Scientist: A tryptophan sits in a loop of our target, a bacterial AraC family transcriptional regulator, at a site it shares with prolines, tyrosines and glutamates.

The target sequence is: MSAQQRRHSVDVITQEESMLDAKEIISTRAKPSAVIRMTIAREMMPELFGPALEEIFDQLRTQGVISSGPAYAYHLRMDPEVFDFEAGVTVASPVTPAGRVEAGELPAHSQVARATYTGPYEGLGPAWGEFDGWVKEEGHTPEESLWEVYISGPESSTDPSTWRTDLYRPLKDS

The starting minibinder, 79 residues long, is: MSERFRILSPEELEEFKRVARGEPEFEALVEFAERYPKEFEDPRVAWGFRRLAKVVAEGLSEEKRRVLRRLVREVFRRR

Predicted complex (target, then binder):
Amino acid sequence: MSAQQRRHSVDVITQEESMLDAKEIISTRAKPSAVIRMTIAREMMPELFGPALEEIFDQLRTQGVISSGPAYAYHLRMDPEVFDFEAGVTVASPVTPAGRVEAGELPAHSQVARATYTGPYEGLGPAWGEFDGWVKEEGHTPEESLWEVYISGPESSTDPSTWRTDLYRPLKDS
Amino acid sequence: MSERFRILSPEELEEFKRVARGEPEFEALVEFAERYPKEFEDPRVAWGFRRLAKVVAEGLSEEKRRVLRRLVREVFRRR
């Protein structure tokens, strides 16, 4: 292989084809979190989610509680008209409840499908579609809950093609 | 009142581009606002953009910092 060809291999721009990578089935442990539980009409999510995260981070700062991971949205069930979920941030120690913020947790799951989506948030819907298809092809029955973890996004890069969101779908034991 | 964020006009963007020239991180924020205006309607984007802009502003002269803060205010003004 020539030096020119090796340089082109190293210069390959990262991927444009797959919506998902790192698909696997794992267990997860409970993680202490500061959470705000919301049950809202789906169309209100754009207006309500950001303020919820701001309230959580304001409480962490005020109480001196250290975040230990990225923000997440944990949906307890999927409904055609309603999001029923917790906005959350994992923490090194429990918060004291204040305002809407409660001491909660990102729950443990004995069997969870997970994958990474890289790209703009507009693509999360199609990414979930591909992910759910893979879960069914693997012979699993999903539970009603699911969550997204916002690993990196607009706070670290102005290029939406680089943003990373981890998708998690708990599975029924079988 | 609408909760949707407005799209900056080319004239508004011209001033921000002029001031950001020579500051790669500031230029990137202006380019994002130009290329992805609808993304600001996503609260995850809105929140992340504000955080990144704050970090970038700390590395700028006071004159450029004021203009970057104005960019942030303008991208989040409601239509």

How do they meet?

Colleague: All structures and binding outcomes here are predicted, not measured. That tryptophan, Trp163, meets the binder's Phe32 and Val45. The binder's Arg44 reaches the target's Glu148 and Tyr150, while its Trp47 lies against a target helix.

Scientist: The first step edits the binder with E3A, V45K and R51Q. What happens?

Colleague: Affinity is expected to fall sharply, and no reliable pose emerges. Val45, in helix 4, sits against the target's Tyr121, Pro154 and Trp163. A charged lysine probably suits those rings poorly, though the other edits may contribute.

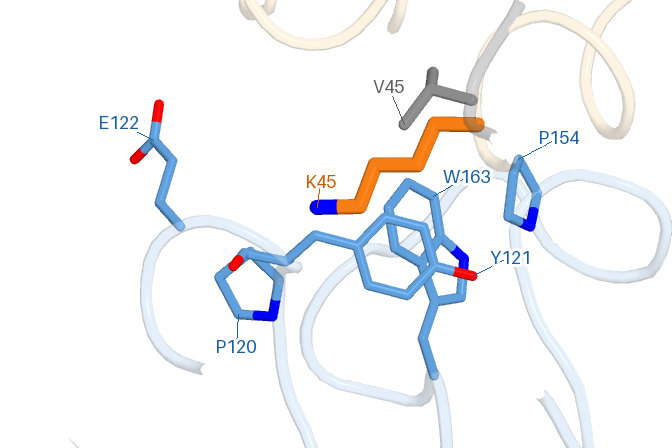
V45K overlaid on the baseline pose near target Tyr121, Pro154 and Trp163, with the old side chain gray, the new one orange and target residues blue. Dashes in these pictures mark polar contacts in a single prediction; the text follows the consensus of the predictions, so the two can differ.

Scientist: What about A33V, Y36W and A46R?

Colleague: These are expected to enhance affinity greatly, and they form the new baseline. Loop residue 36 still rests on the target's Pro160, and tryptophan's broader ring may cover it better. The binder's Glu39 now reaches that proline too, while a few other contacts lapse. Val33 and Arg46 make no consistent target contact, so the interface doesn't show which edit matters.

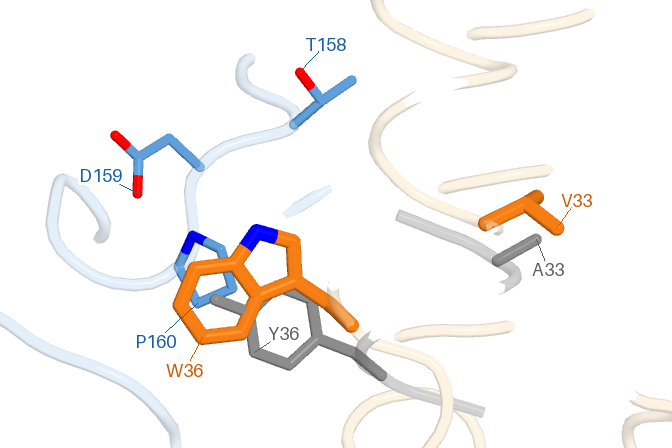
Y36W and A33V with target Thr158, Asp159 and Pro160.

Scientist: And F32D with R51G?

Colleague: A large drop in affinity is expected, with no dependable pose. Phe32, in helix 2, covers the target's Pro154, Thr158 and Trp163, and aspartate replaces that nonpolar cover with charge. Arg51 only grazes the target, but glycine there could loosen helix 4.

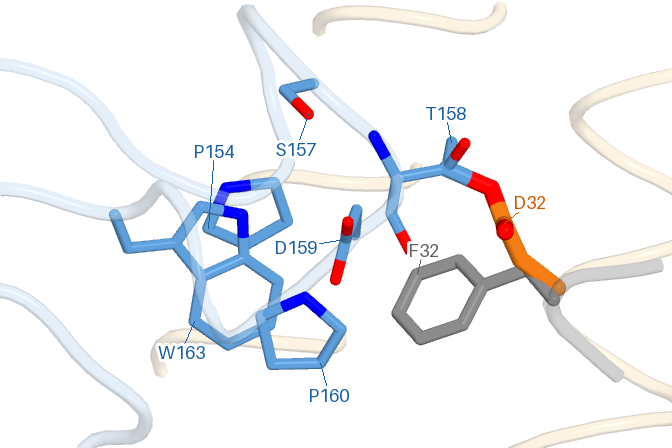
F32D with target Pro154, Thr158 and Trp163.

Scientist: Next come P43G, W47L and F76E.

Colleague: The trio is expected to reduce affinity heavily, leaving the pose uncertain. The binder's Pro43 touches the target's Pro46, and its Trp47 lies over the target's Gly50 and Glu54. Glycine leaves room for a flat ring, which leucine may fill poorly. Phe76 has no regular target contact but could support the fold.

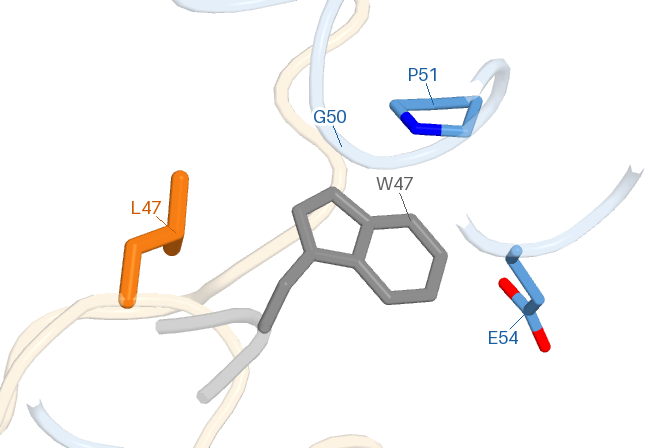
W47L overlaid on the baseline pose near target Gly50, Pro51 and Glu54.

Scientist: How do A28H, V45W and W47N fare?

Colleague: Much weaker affinity is expected, again without a trustworthy pose. Histidine adds bulk beside the target's Thr158, tryptophan may crowd the space valine occupies, and asparagine gives up the broad ring at 47. Any of them could be responsible.

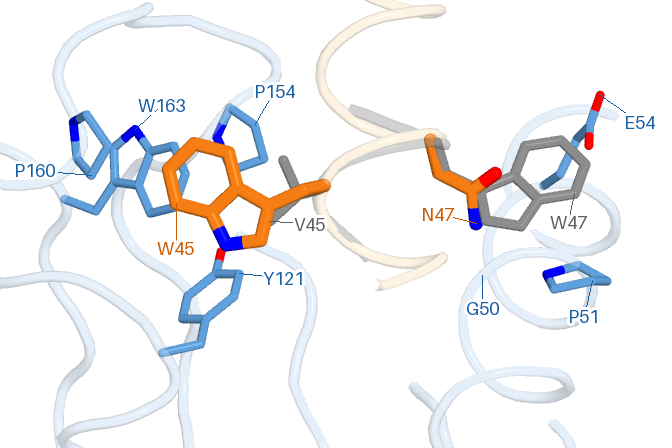
V45W and W47N overlaid on the baseline pose near target Gly50, Glu54, Tyr121 and Trp163.

Scientist: Suppose the edits are E39D and V45I.

Colleague: They are expected to reduce affinity steeply, and the binder finds no convincing pose. Glu39, in helix 3, touches the target's Pro160 near its Glu122, and aspartate keeps the charge with less reach. Isoleucine adds just one carbon, so the space at 45 may be tight, although neither edit is isolated.

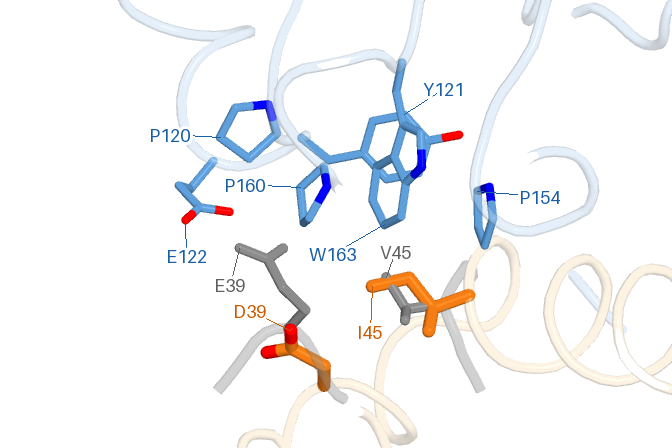
V45I and E39D with target Tyr121, Glu122, Pro160 and Trp163.

Scientist: What follows from R44K and R51E?

Colleague: Expected affinity is far lower. Lys44 keeps arginine's contacts with the target's Phe49 and Tyr121 and adds Tyr150, so lost packing there isn't the explanation. Glu51 brushes the target's Glu155, and negative charge may be unwelcome on this acidic surface.

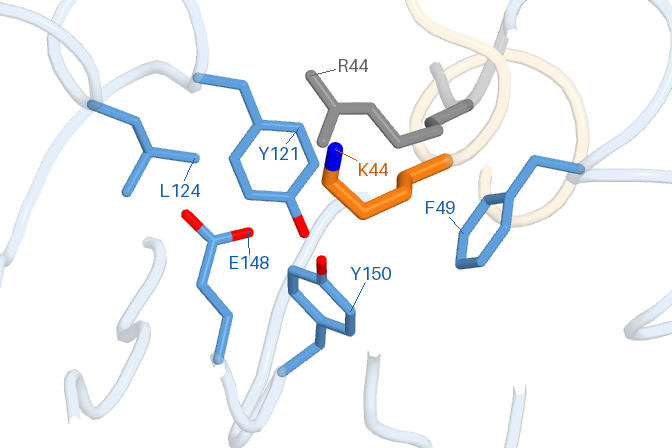
R44K with target Phe49, Tyr121, Glu148 and Tyr150.

Scientist: And E39D paired with R51M?

Colleague: That is expected to reduce affinity substantially. Asp39 loses the target's Pro160 yet stays near the like charge of Glu122. Methionine at 51 removes a positive charge near the target's Glu155. Both changes plausibly hurt.

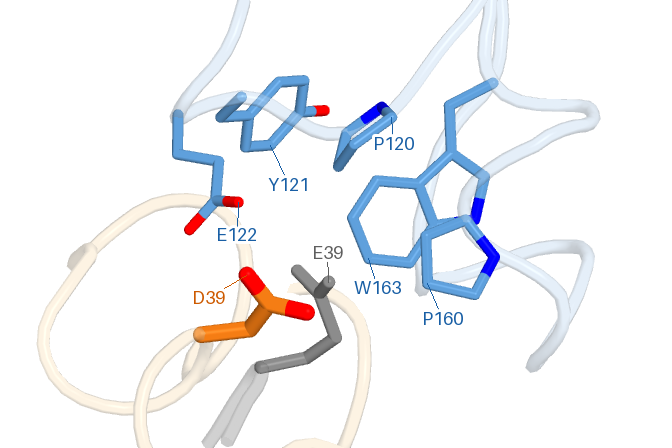
E39D with target Glu122, Pro160 and Trp163.

Scientist: Where do W36N, E39K and R44F lead?

Colleague: To a large expected loss of affinity. Lys39 gains a salt bridge to the target's Glu122, and Phe44 nestles against its Phe49, Leu53, Tyr121 and Tyr150. However, Asn36 hardly reaches the target's Pro160, and phenylalanine cannot pair with nearby Glu148. Those costs may outweigh the new contacts.

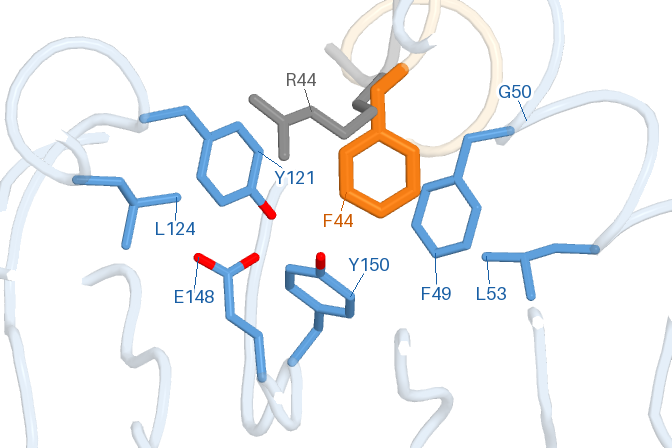
R44F with target Phe49, Leu53, Tyr121, Glu148 and Tyr150.

Scientist: What does the step with E34D and P43G do?

Colleague: It is expected to enhance affinity, and both edits join the baseline. Where Pro43 leaned on the target's Pro46, Gly43 makes a backbone-to-backbone hydrogen bond with it. Unlike proline, glycine has an amide hydrogen to donate. The binder's Arg50 and Arg51 also gain salt bridges to the target's Glu54. Asp34 makes no lasting target contact, but could act indirectly. The earlier loss involving P43G may therefore reflect W47L or F76E.

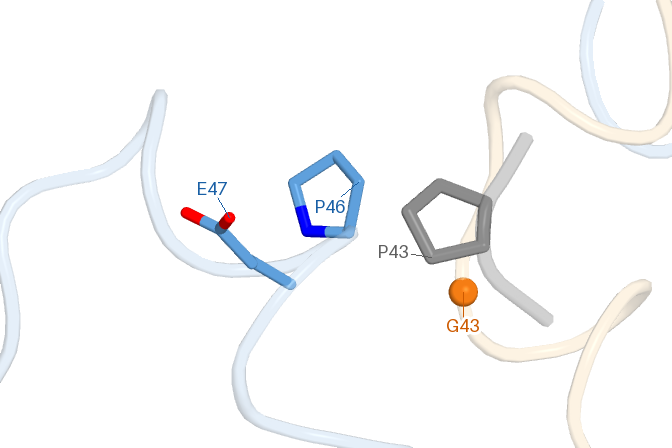
P43G with target Pro46 and Glu47.

Scientist: Then E39A and G48A?

Colleague: Affinity is expected to drop a long way. Ala39 escapes the like charge of the target's Glu122 but only skims Pro160. Ala48 presses on the target's Pro154, while the binder loses its Arg51 salt bridge and Leu52's contact with Glu155. The added methyl may nudge helix 4 out of place.

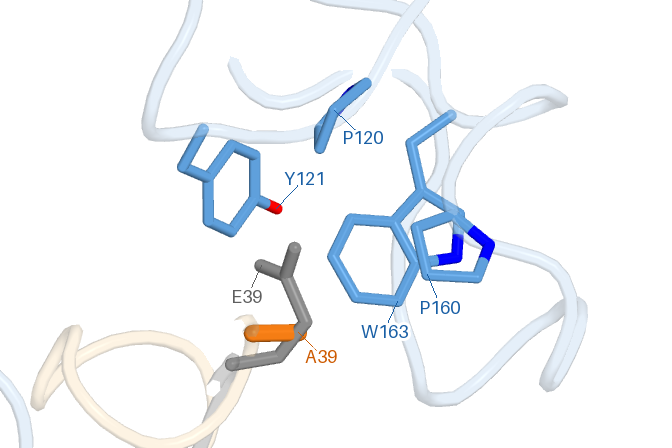
E39A with target Tyr121, Pro160 and Trp163.

Scientist: How about F49Y, L52Y and R79H?

Colleague: Together they are expected to reduce affinity severely, with no credible pose. The binder's Leu52 fits against the target's Glu155 and Ser156, where tyrosine may be too large. Its Phe49 scarcely meets the target's Pro154 and Arg79 has no stable contact, so their roles are unclear.

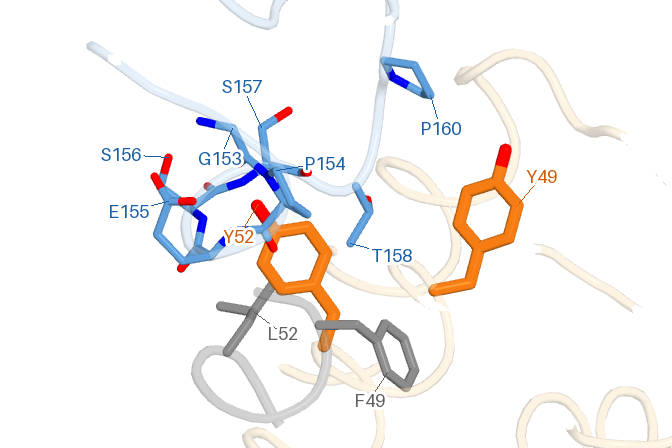
L52Y and F49Y overlaid on the baseline pose near target Pro154, Glu155 and Ser156.

Scientist: And K38V, F49M and L52V?

Colleague: Here too, far weaker affinity is expected and the pose is unresolved. Valine at 38 cannot keep lysine's salt bridge to the target's Glu122, and at 52 it may fall short of the loop that leucine reaches. Methionine at 49 could also alter the binder's own packing.

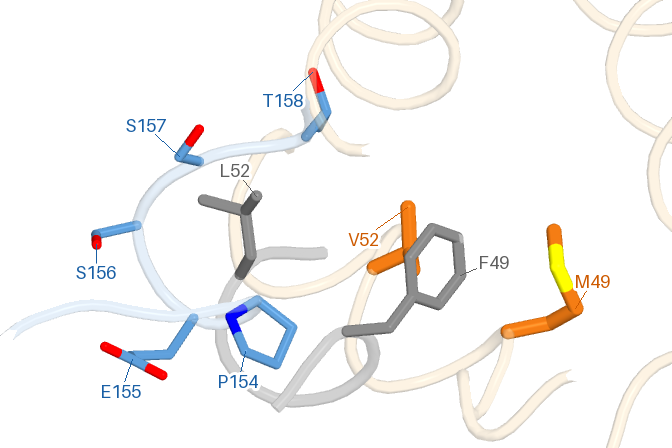
L52V and F49M overlaid on the baseline pose near target Pro154, Glu155 and Ser156.

Scientist: What comes of A28I, F32Y and R46E?

Colleague: They are expected to reduce affinity drastically, and no firm pose appears. Tyrosine brings a hydroxyl to where Phe32 meets the target's Thr158, Pro160 and Trp163. Isoleucine adds bulk near that threonine, and the binder's Glu46 could repel the target's Glu47. Their effects can't be separated.

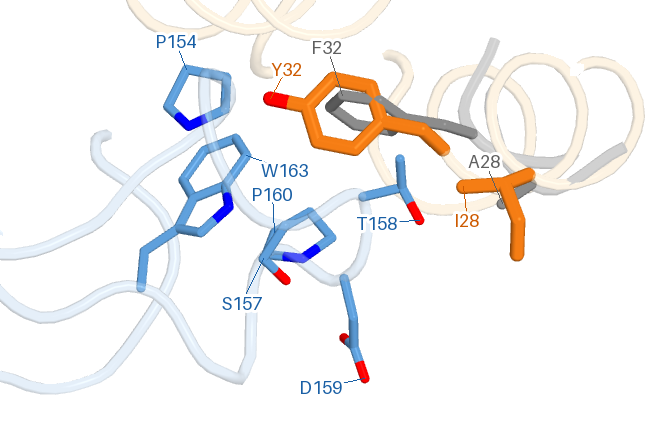
F32Y and A28I overlaid on the baseline pose near target Thr158, Pro160 and Trp163.

Scientist: Consider E23D, W36Y and E39K.

Colleague: Expected affinity falls markedly, with no assured pose. Residue 23 has no persistent target contact, while 36 and 39 both touch the target's Pro160. Both steps that replace Trp36 also introduce Lys39, so either change could explain the losses.

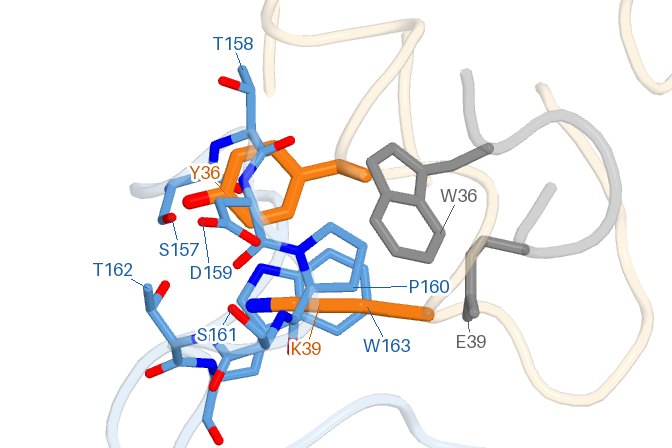
E39K and W36Y overlaid on the baseline pose near target Thr158, Pro160 and Trp163.

Scientist: Which design comes out best overall?

Colleague: The one carrying A33V, E34D, Y36W, P43G and A46R. Its modelled interface is confident, and it is expected to bind far better than the start.

Its sequence is: MSERFRILSPEELEEFKRVARGEPEFEALVEFVDRWPKEFEDGRVRWGFRRLAKVVAEGLSEEKRRVLRRLVREVFRRR

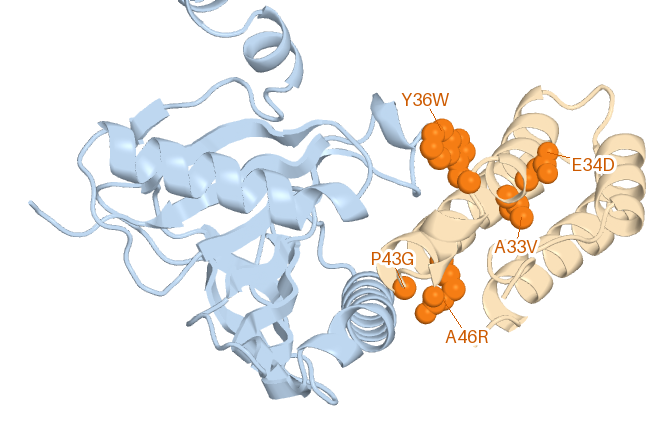
The final complex, with the target pale blue, the binder pale orange and side chains that differ from the start as orange spheres.

Scientist: So what does this target want from a binder?

Colleague: The predictions favor close-fitting nonpolar cover for its rings: binder Phe32 and Trp36 at Pro160, a compact Val45 against Tyr121 and Trp163, and Trp47 over Gly50. They favor Leu52 beside the target's Glu155 and Ser156, and Gly43 for a backbone hydrogen bond to its Pro46.

Positive side chains suit its glutamates: binder Lys38 at Glu122, Arg44 at Glu148, and Arg50 and Arg51 at Glu54. Yet Glu39 stays despite the like charge nearby, since every variant replacing it fares worse. Because the edits come in groups, these preferences are inferences, but they argue against extra bulk at 45 or 48, smaller side chains at 36 or 47, added polarity at 32, and losing the positive charge at 51.